Researcher: The site centres on a loop aspartate, where a lysine, an asparagine and an arginine of the starting binder converge. The target is bacterial molybdopterin-guanine dinucleotide biosynthesis protein A, and the design is an 82-residue minibinder.

Target: MRWVKGVKCLEEYVLELCFDNGERRRVDLRPHLSGEIFEPLKDVQYFRQVVVNTDIDTIVWPNNADFSPDFLYEISESLTEVAKPAKNNN

Starting binder: LREEVRRKFEEFLASPPRGGPEQDELWEGKKRNVLEAIRQGEKEYKTASPEEREEIVRQVAKVIEKRKKNYLKIVEEIRRAQ

Modeller: That aspartate is target D66, approached by the binder's second and third helices. Every structure here is modelled, and every effect on binding is predicted by evaluating those models, not measured. Each round mutates the incumbent, the best design so far.

Researcher: The first round pairs L26N with R32F. Binder L26 rests against target N64, while R32 grazes target F38. What happens?

Modeller: Predicted affinity decreases sharply, so the starting design stays. The variant has no reliable pose from which to read contacts. Losing leucine's nonpolar surface may matter, but either mutation could be responsible.

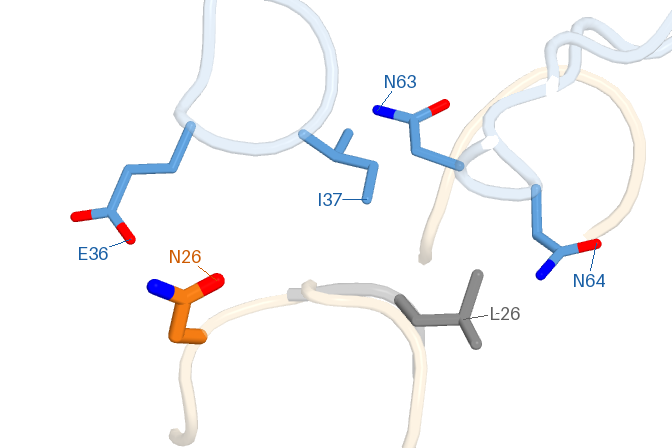
L26N laid onto the earlier design's pose, with the old side chain gray, the new one orange, and target E36, I37, N63 and N64 blue. The close-ups each come from a single predicted structure, whose polar contacts are dashed; some don't hold up in repeat predictions, and the text doesn't count them.

Researcher: What about G29N, on helix 2, where glycine has no stable target contact?

Modeller: It is predicted to bind better and becomes the incumbent. N29 lies against target I37 and hydrogen-bonds to the backbone of target D66, which binder N33 now also bonds to. The amide probably fills a gap while satisfying an exposed backbone group.

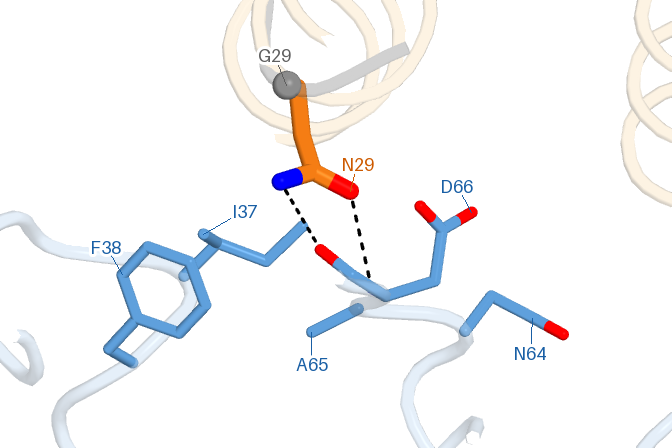
G29N beside target I37, F38, N64, A65 and D66.

Researcher: Next are E25D and A37L. Binder E25 touches the like-charged target E36 and bonds to the target's I37 backbone; binder A37 skims target M1 and D70.

Modeller: Predicted affinity is essentially unchanged, and neither is kept. D25 still sits by target E36, without the backbone bond. Binder L37 reaches target M1 and W3, but binder K66 loses its salt bridge to target D57. Gains and losses may cancel.

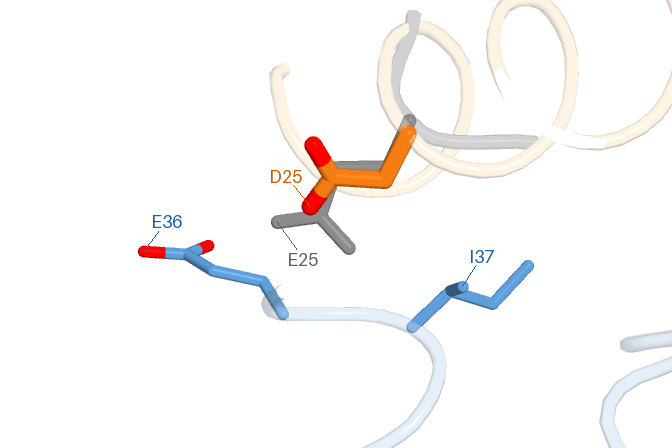
E25D beside target E36 and I37.

Researcher: And N29D with K66N? N29 holds target I37 and the D66 backbone, and K66, on helix 3, pairs with target D57.

Modeller: This comes out far behind in the prediction and is dropped. No dependable pose emerges. Aspartate would bring negative charge near target D66 and cannot donate a hydrogen bond as asparagine can, though removing the lysine could also contribute.

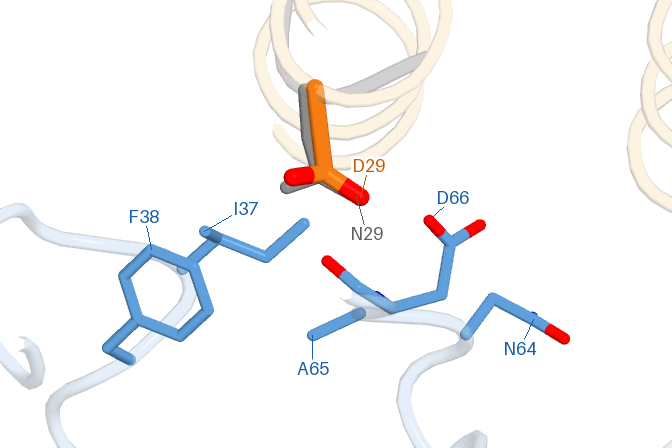
N29D laid onto the earlier design's pose, near target I37, F38 and D66.

Researcher: Binder Q40, on helix 2, contacts target M1 and D70. What does Q40A do?

Modeller: The prediction stays about level, so Q40 remains. Alanine keeps the contact with target D70 and gives up M1, suggesting that glutamine's extra reach adds little.

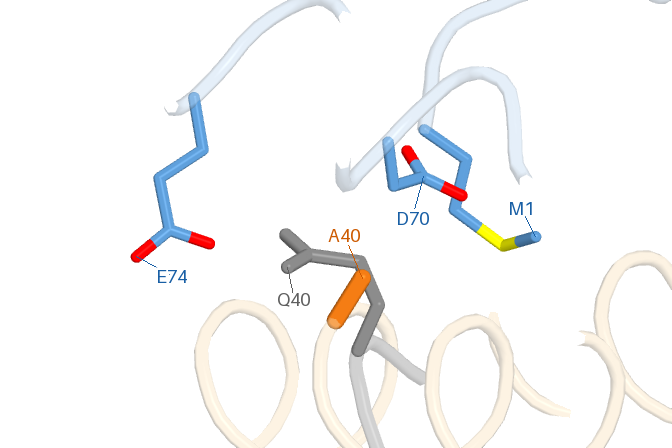
Q40A with target M1, D70 and E74.

Researcher: Now E36A and A61V. The binder's E36 leans on target S68, while A61, on helix 3, has no regular target partner.

Modeller: Together they are expected to help, and both carry forward. A36 only brushes target S68 and V61 stays off the interface, while binder V63 gains contact with target W3. Removing a negative charge facing an acidic surface is a plausible reason, but neither mutation is tested alone.

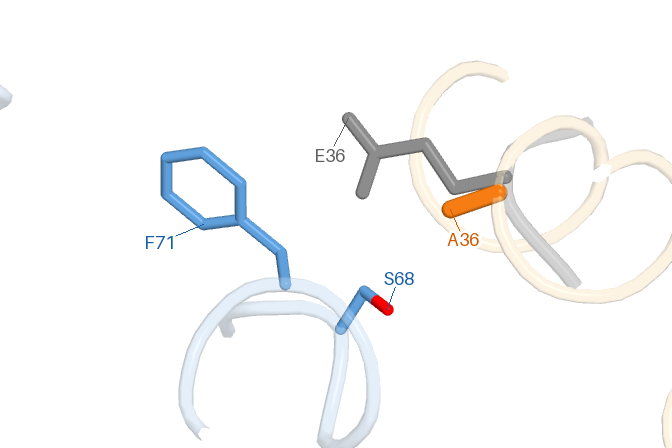
Binder E36A near target S68 and F71.

Researcher: What of E25A with A36R? Binder E25 lies against target E36, and A36 has that light touch on target S68.

Modeller: Predicted affinity increases, making this the incumbent. A25 still touches target E36, and R36 extends over target S68 and F71, although the contact with target W3 goes. The pair probably suits the acidic site by removing a carboxylate and adding a long, positive side chain.

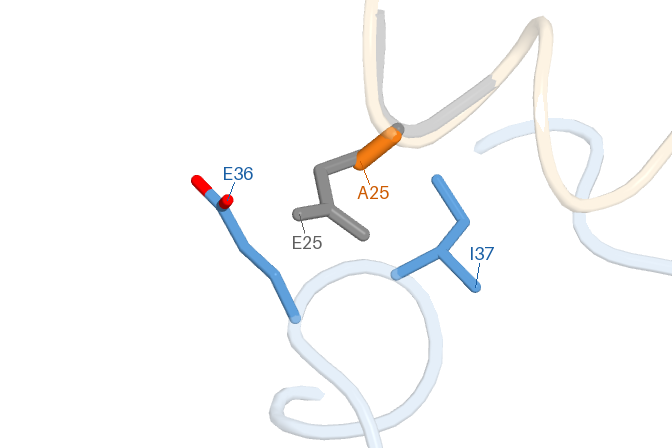
E25A next to target E36 and I37.

Researcher: Then A25E and N29G restore starting residues. A25 touches target E36; N29 engages target I37 and the D66 backbone.

Modeller: The variant is predicted to bind much worse and is discarded. E25 touches target I37, G29 has no lasting contact, and binder N33 loses its hold on target F67 and the D66 backbone. This fits the earlier gain from N29 alone, though the returning negative charge may add to the cost.

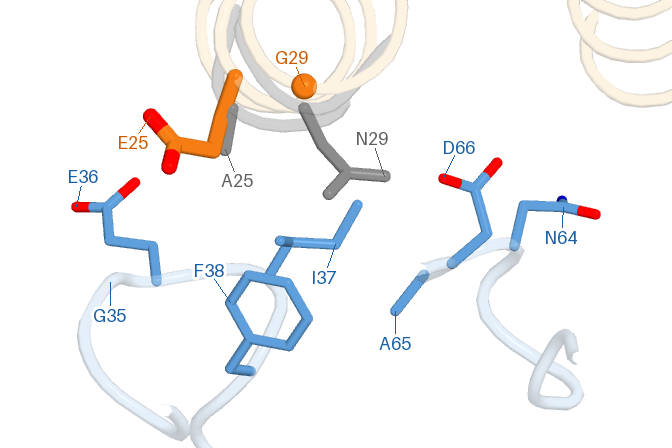
A25E and N29G with target E36, I37, F38 and D66.

Researcher: How about L26D and K30R on helix 2? L26 covers target N64, while K30 bonds to that residue's backbone and forms a salt bridge with target D66.

Modeller: They are expected to hurt badly, so the incumbent stands. D26 shifts to target I37, and R30 hardly reaches target N64 or D66. Positive charge may be insufficient without lysine's geometry, or the new aspartate may disturb the whole patch.

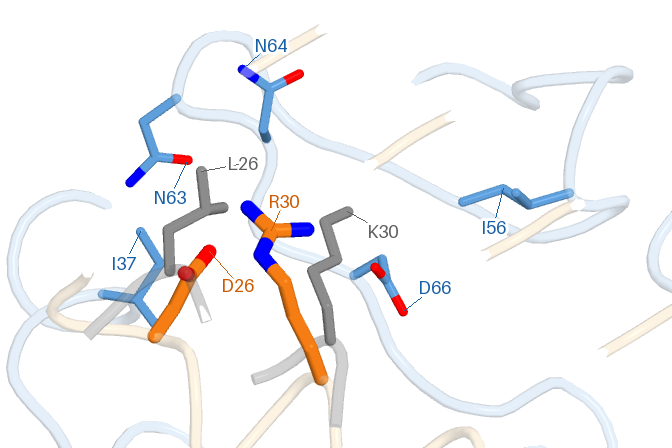
K30R and L26D among target I37, I56, N64 and D66.

Researcher: Next, L26F and R36G, where L26 meets target N64 and R36 spans target S68 and F71?

Modeller: Predicted affinity decreases steeply, and both are rejected. F26 touches target I37 as well as N64, but G36 merely grazes target D70. Glycine gives up arginine's packing and may loosen the helix; the larger ring could also fit poorly.

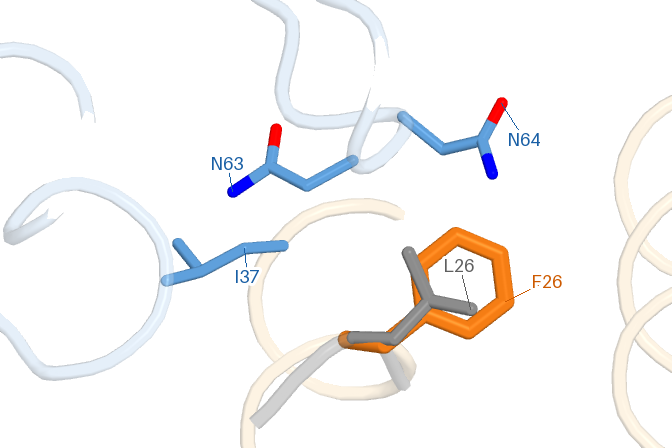
L26F near target I37, N63 and N64.

Researcher: Take R36Y with R67W. R36 lies over target S68 and F71; R67, on helix 3, touches target I56 and pairs with target D66.

Modeller: The pair comes out well behind in the prediction and is not kept. Y36 contacts target S68, D70 and F71 and hydrogen-bonds to target E74. W67 lies against target I56, T58 and D66, without the salt bridge. Added packing apparently cannot replace the positive charges.

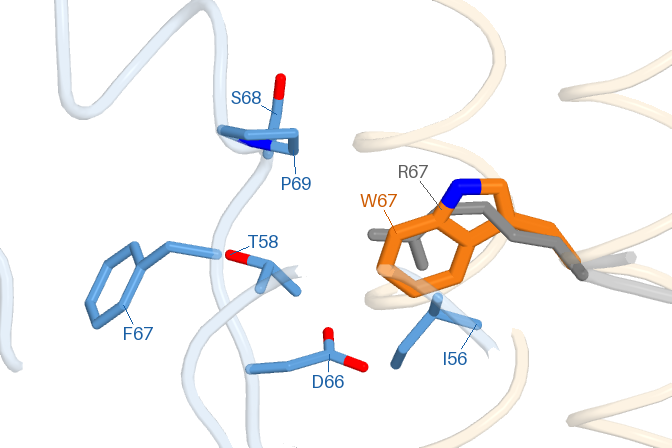
R67W with target I56, T58, D66 and F67.

Researcher: What about R18E, in a binder loop, and K62R, on helix 3? Neither original residue consistently touches the target.

Modeller: This one comes out ahead in the prediction and takes over as incumbent. The new residues also stay off the target. Binder V63 regains target W3, but the contacts do not clearly explain the improvement.

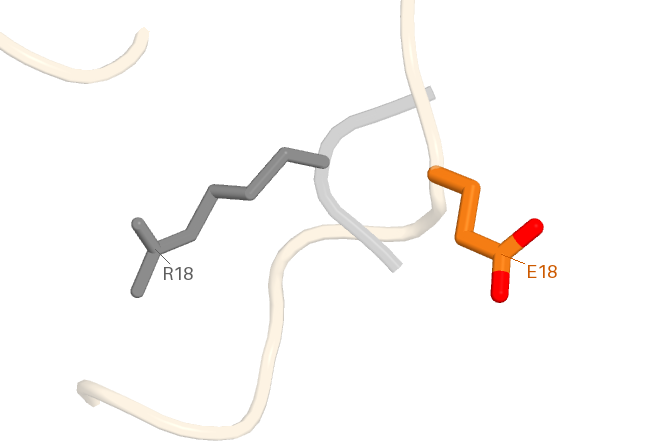
R18E, with no target residue close enough to draw.

Researcher: Binder N33 hydrogen-bonds to target D66 and the backbones of D66 and S68, and nestles against target F67 and S68. How does N33Y fare?

Modeller: It is predicted to bind far worse, so N33 stays. Tyrosine instead bonds to the target's I56 backbone and touches target T58, S68 and P69. As a lone mutation, it ties the loss to this position: the ring is probably too large to reproduce the compact amide's bonding network.

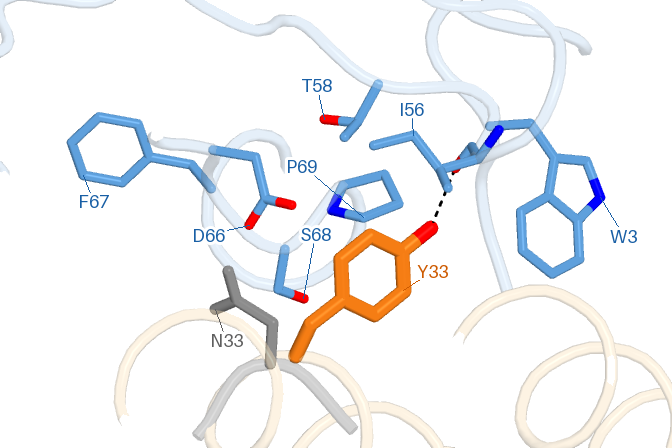
N33Y among target I56, T58, D66, S68 and P69.

Researcher: Now R67W with N70L. Both original residues touch target I56, and R67 also bridges to target D66.

Modeller: Predicted affinity decreases greatly, leaving the incumbent in place. Both replacements still touch target I56, but the salt bridge goes, binder L26 leaves target N64, and N33 loses its bond to the target's D66 backbone. Both variants containing W67 fare poorly, which suggests that arginine matters without isolating it.

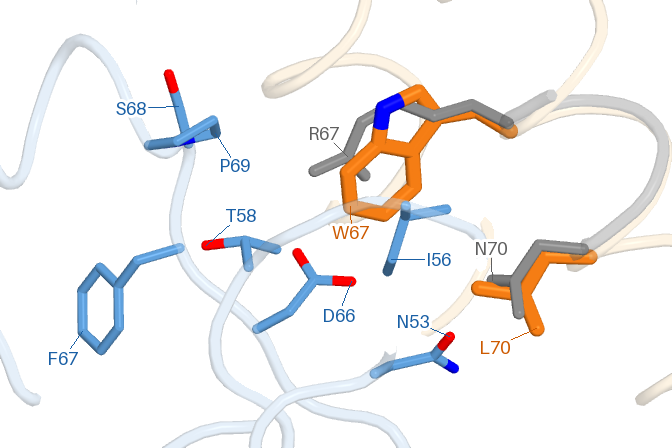
R67W and N70L near target N53, I56, T58 and D66.

Researcher: And Q40A with K46A? Q40 contacts target M1 and D70; K46, further along helix 2, has no persistent target contact.

Modeller: Predicted binding is about the same, and neither is adopted. A40 retains target D70, A46 stays clear, and binder E44 now sits near the like-charged target D70. Again, the glutamine looks dispensable.

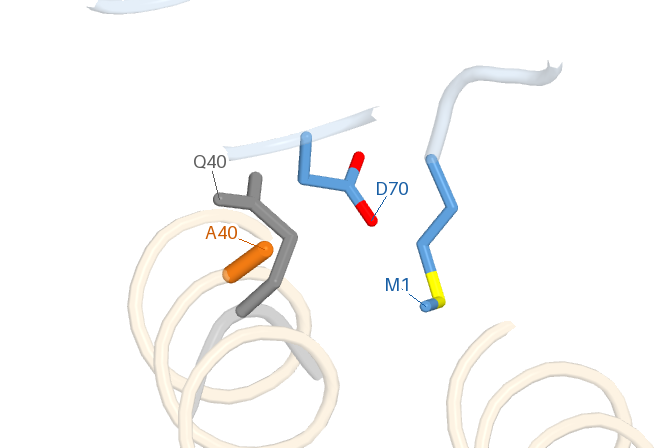
Q40A beside target M1 and D70.

Researcher: What happens with K30L and K66N? K30 bonds to the target's N64 backbone and pairs with target D66, while binder K66 now only skirts target D55, I56 and D57.

Modeller: They are expected to hurt considerably and are set aside. L30 loses steady contact, binder N66 stays marginal, and N33 releases target F67 and the D66 backbone. Losing K30's polar bonds seems the likelier cause, although both mutations remove positive charge, and K66N also appeared in an earlier large loss.

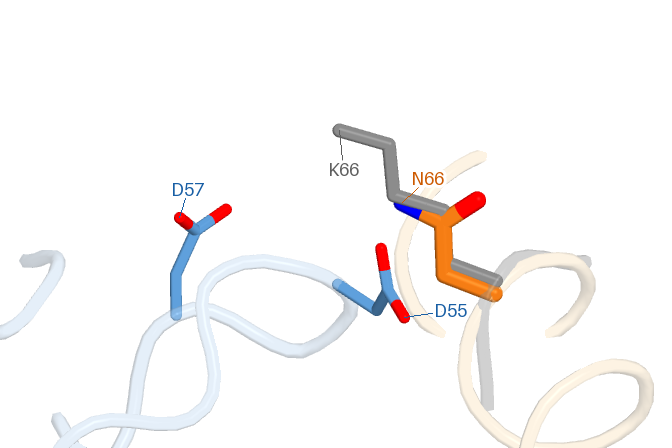
K66N near target D55 and D57.

Researcher: Consider R36S with Q40Y. R36 rests on target S68 and F71, and Q40 on target M1 and D70.

Modeller: The prediction puts this far behind, so the incumbent holds. S36 hydrogen-bonds to target S68 but misses F71, and Y40 keeps only target D70. Binder E44 and V63 lose their packing against target M1 and W3, respectively. The new bond probably cannot offset those losses.

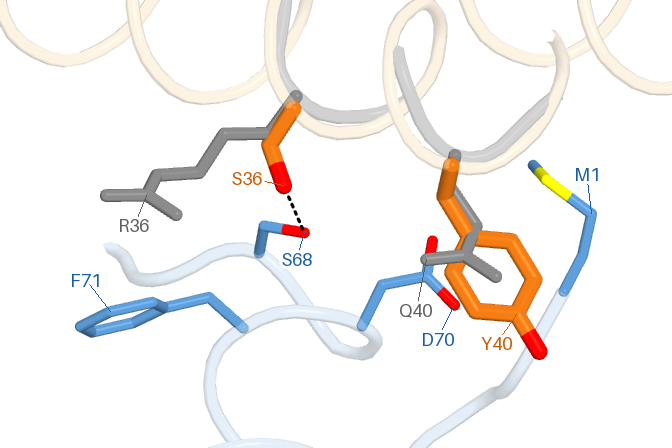
Q40Y and R36S with target M1, S68, D70 and F71.

Researcher: Which design is best overall?

Modeller: The one carrying R18E, E25A, G29N, E36R, A61V and K62R. It is predicted to bind far better than the start, with a confidently modelled interface.

Final binder: LREEVRRKFEEFLASPPEGGPEQDALWENKKRNVLRAIRQGEKEYKTASPEEREEIVRQVVRVIEKRKKNYLKIVEEIRRAQ

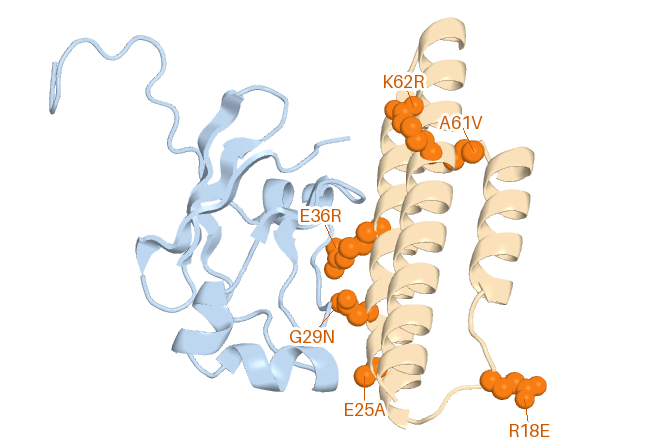
The final complex, with the target pale blue, the binder pale orange, and side chains that differ from the start as orange spheres.

Researcher: So what does this target want from a binder?

Modeller: The predictions favor a close polar fit around target D66. The clearest evidence is for asparagines at binder positions 29 and 33, whose small amides bond to the target loop's backbone. Binder K30 and R67 supply salt bridges to that aspartate, though their support comes from paired mutations.

Around this core, the favored binder has alanine at 25 beside target E36, leucine at 26 against target N64, and arginine at 36 over target S68 and F71. Binder N70 and I74 rest on target I56 and N64, while binder E44, V60 and V63 cover target M1 and W3. Binder position 40 tolerates alanine.

The predictions argue against acidic residues at binder positions 26 and 29, against replacing K30, and against large aromatics at 33 or 67, where added packing comes at the expense of polar bonds to target D66.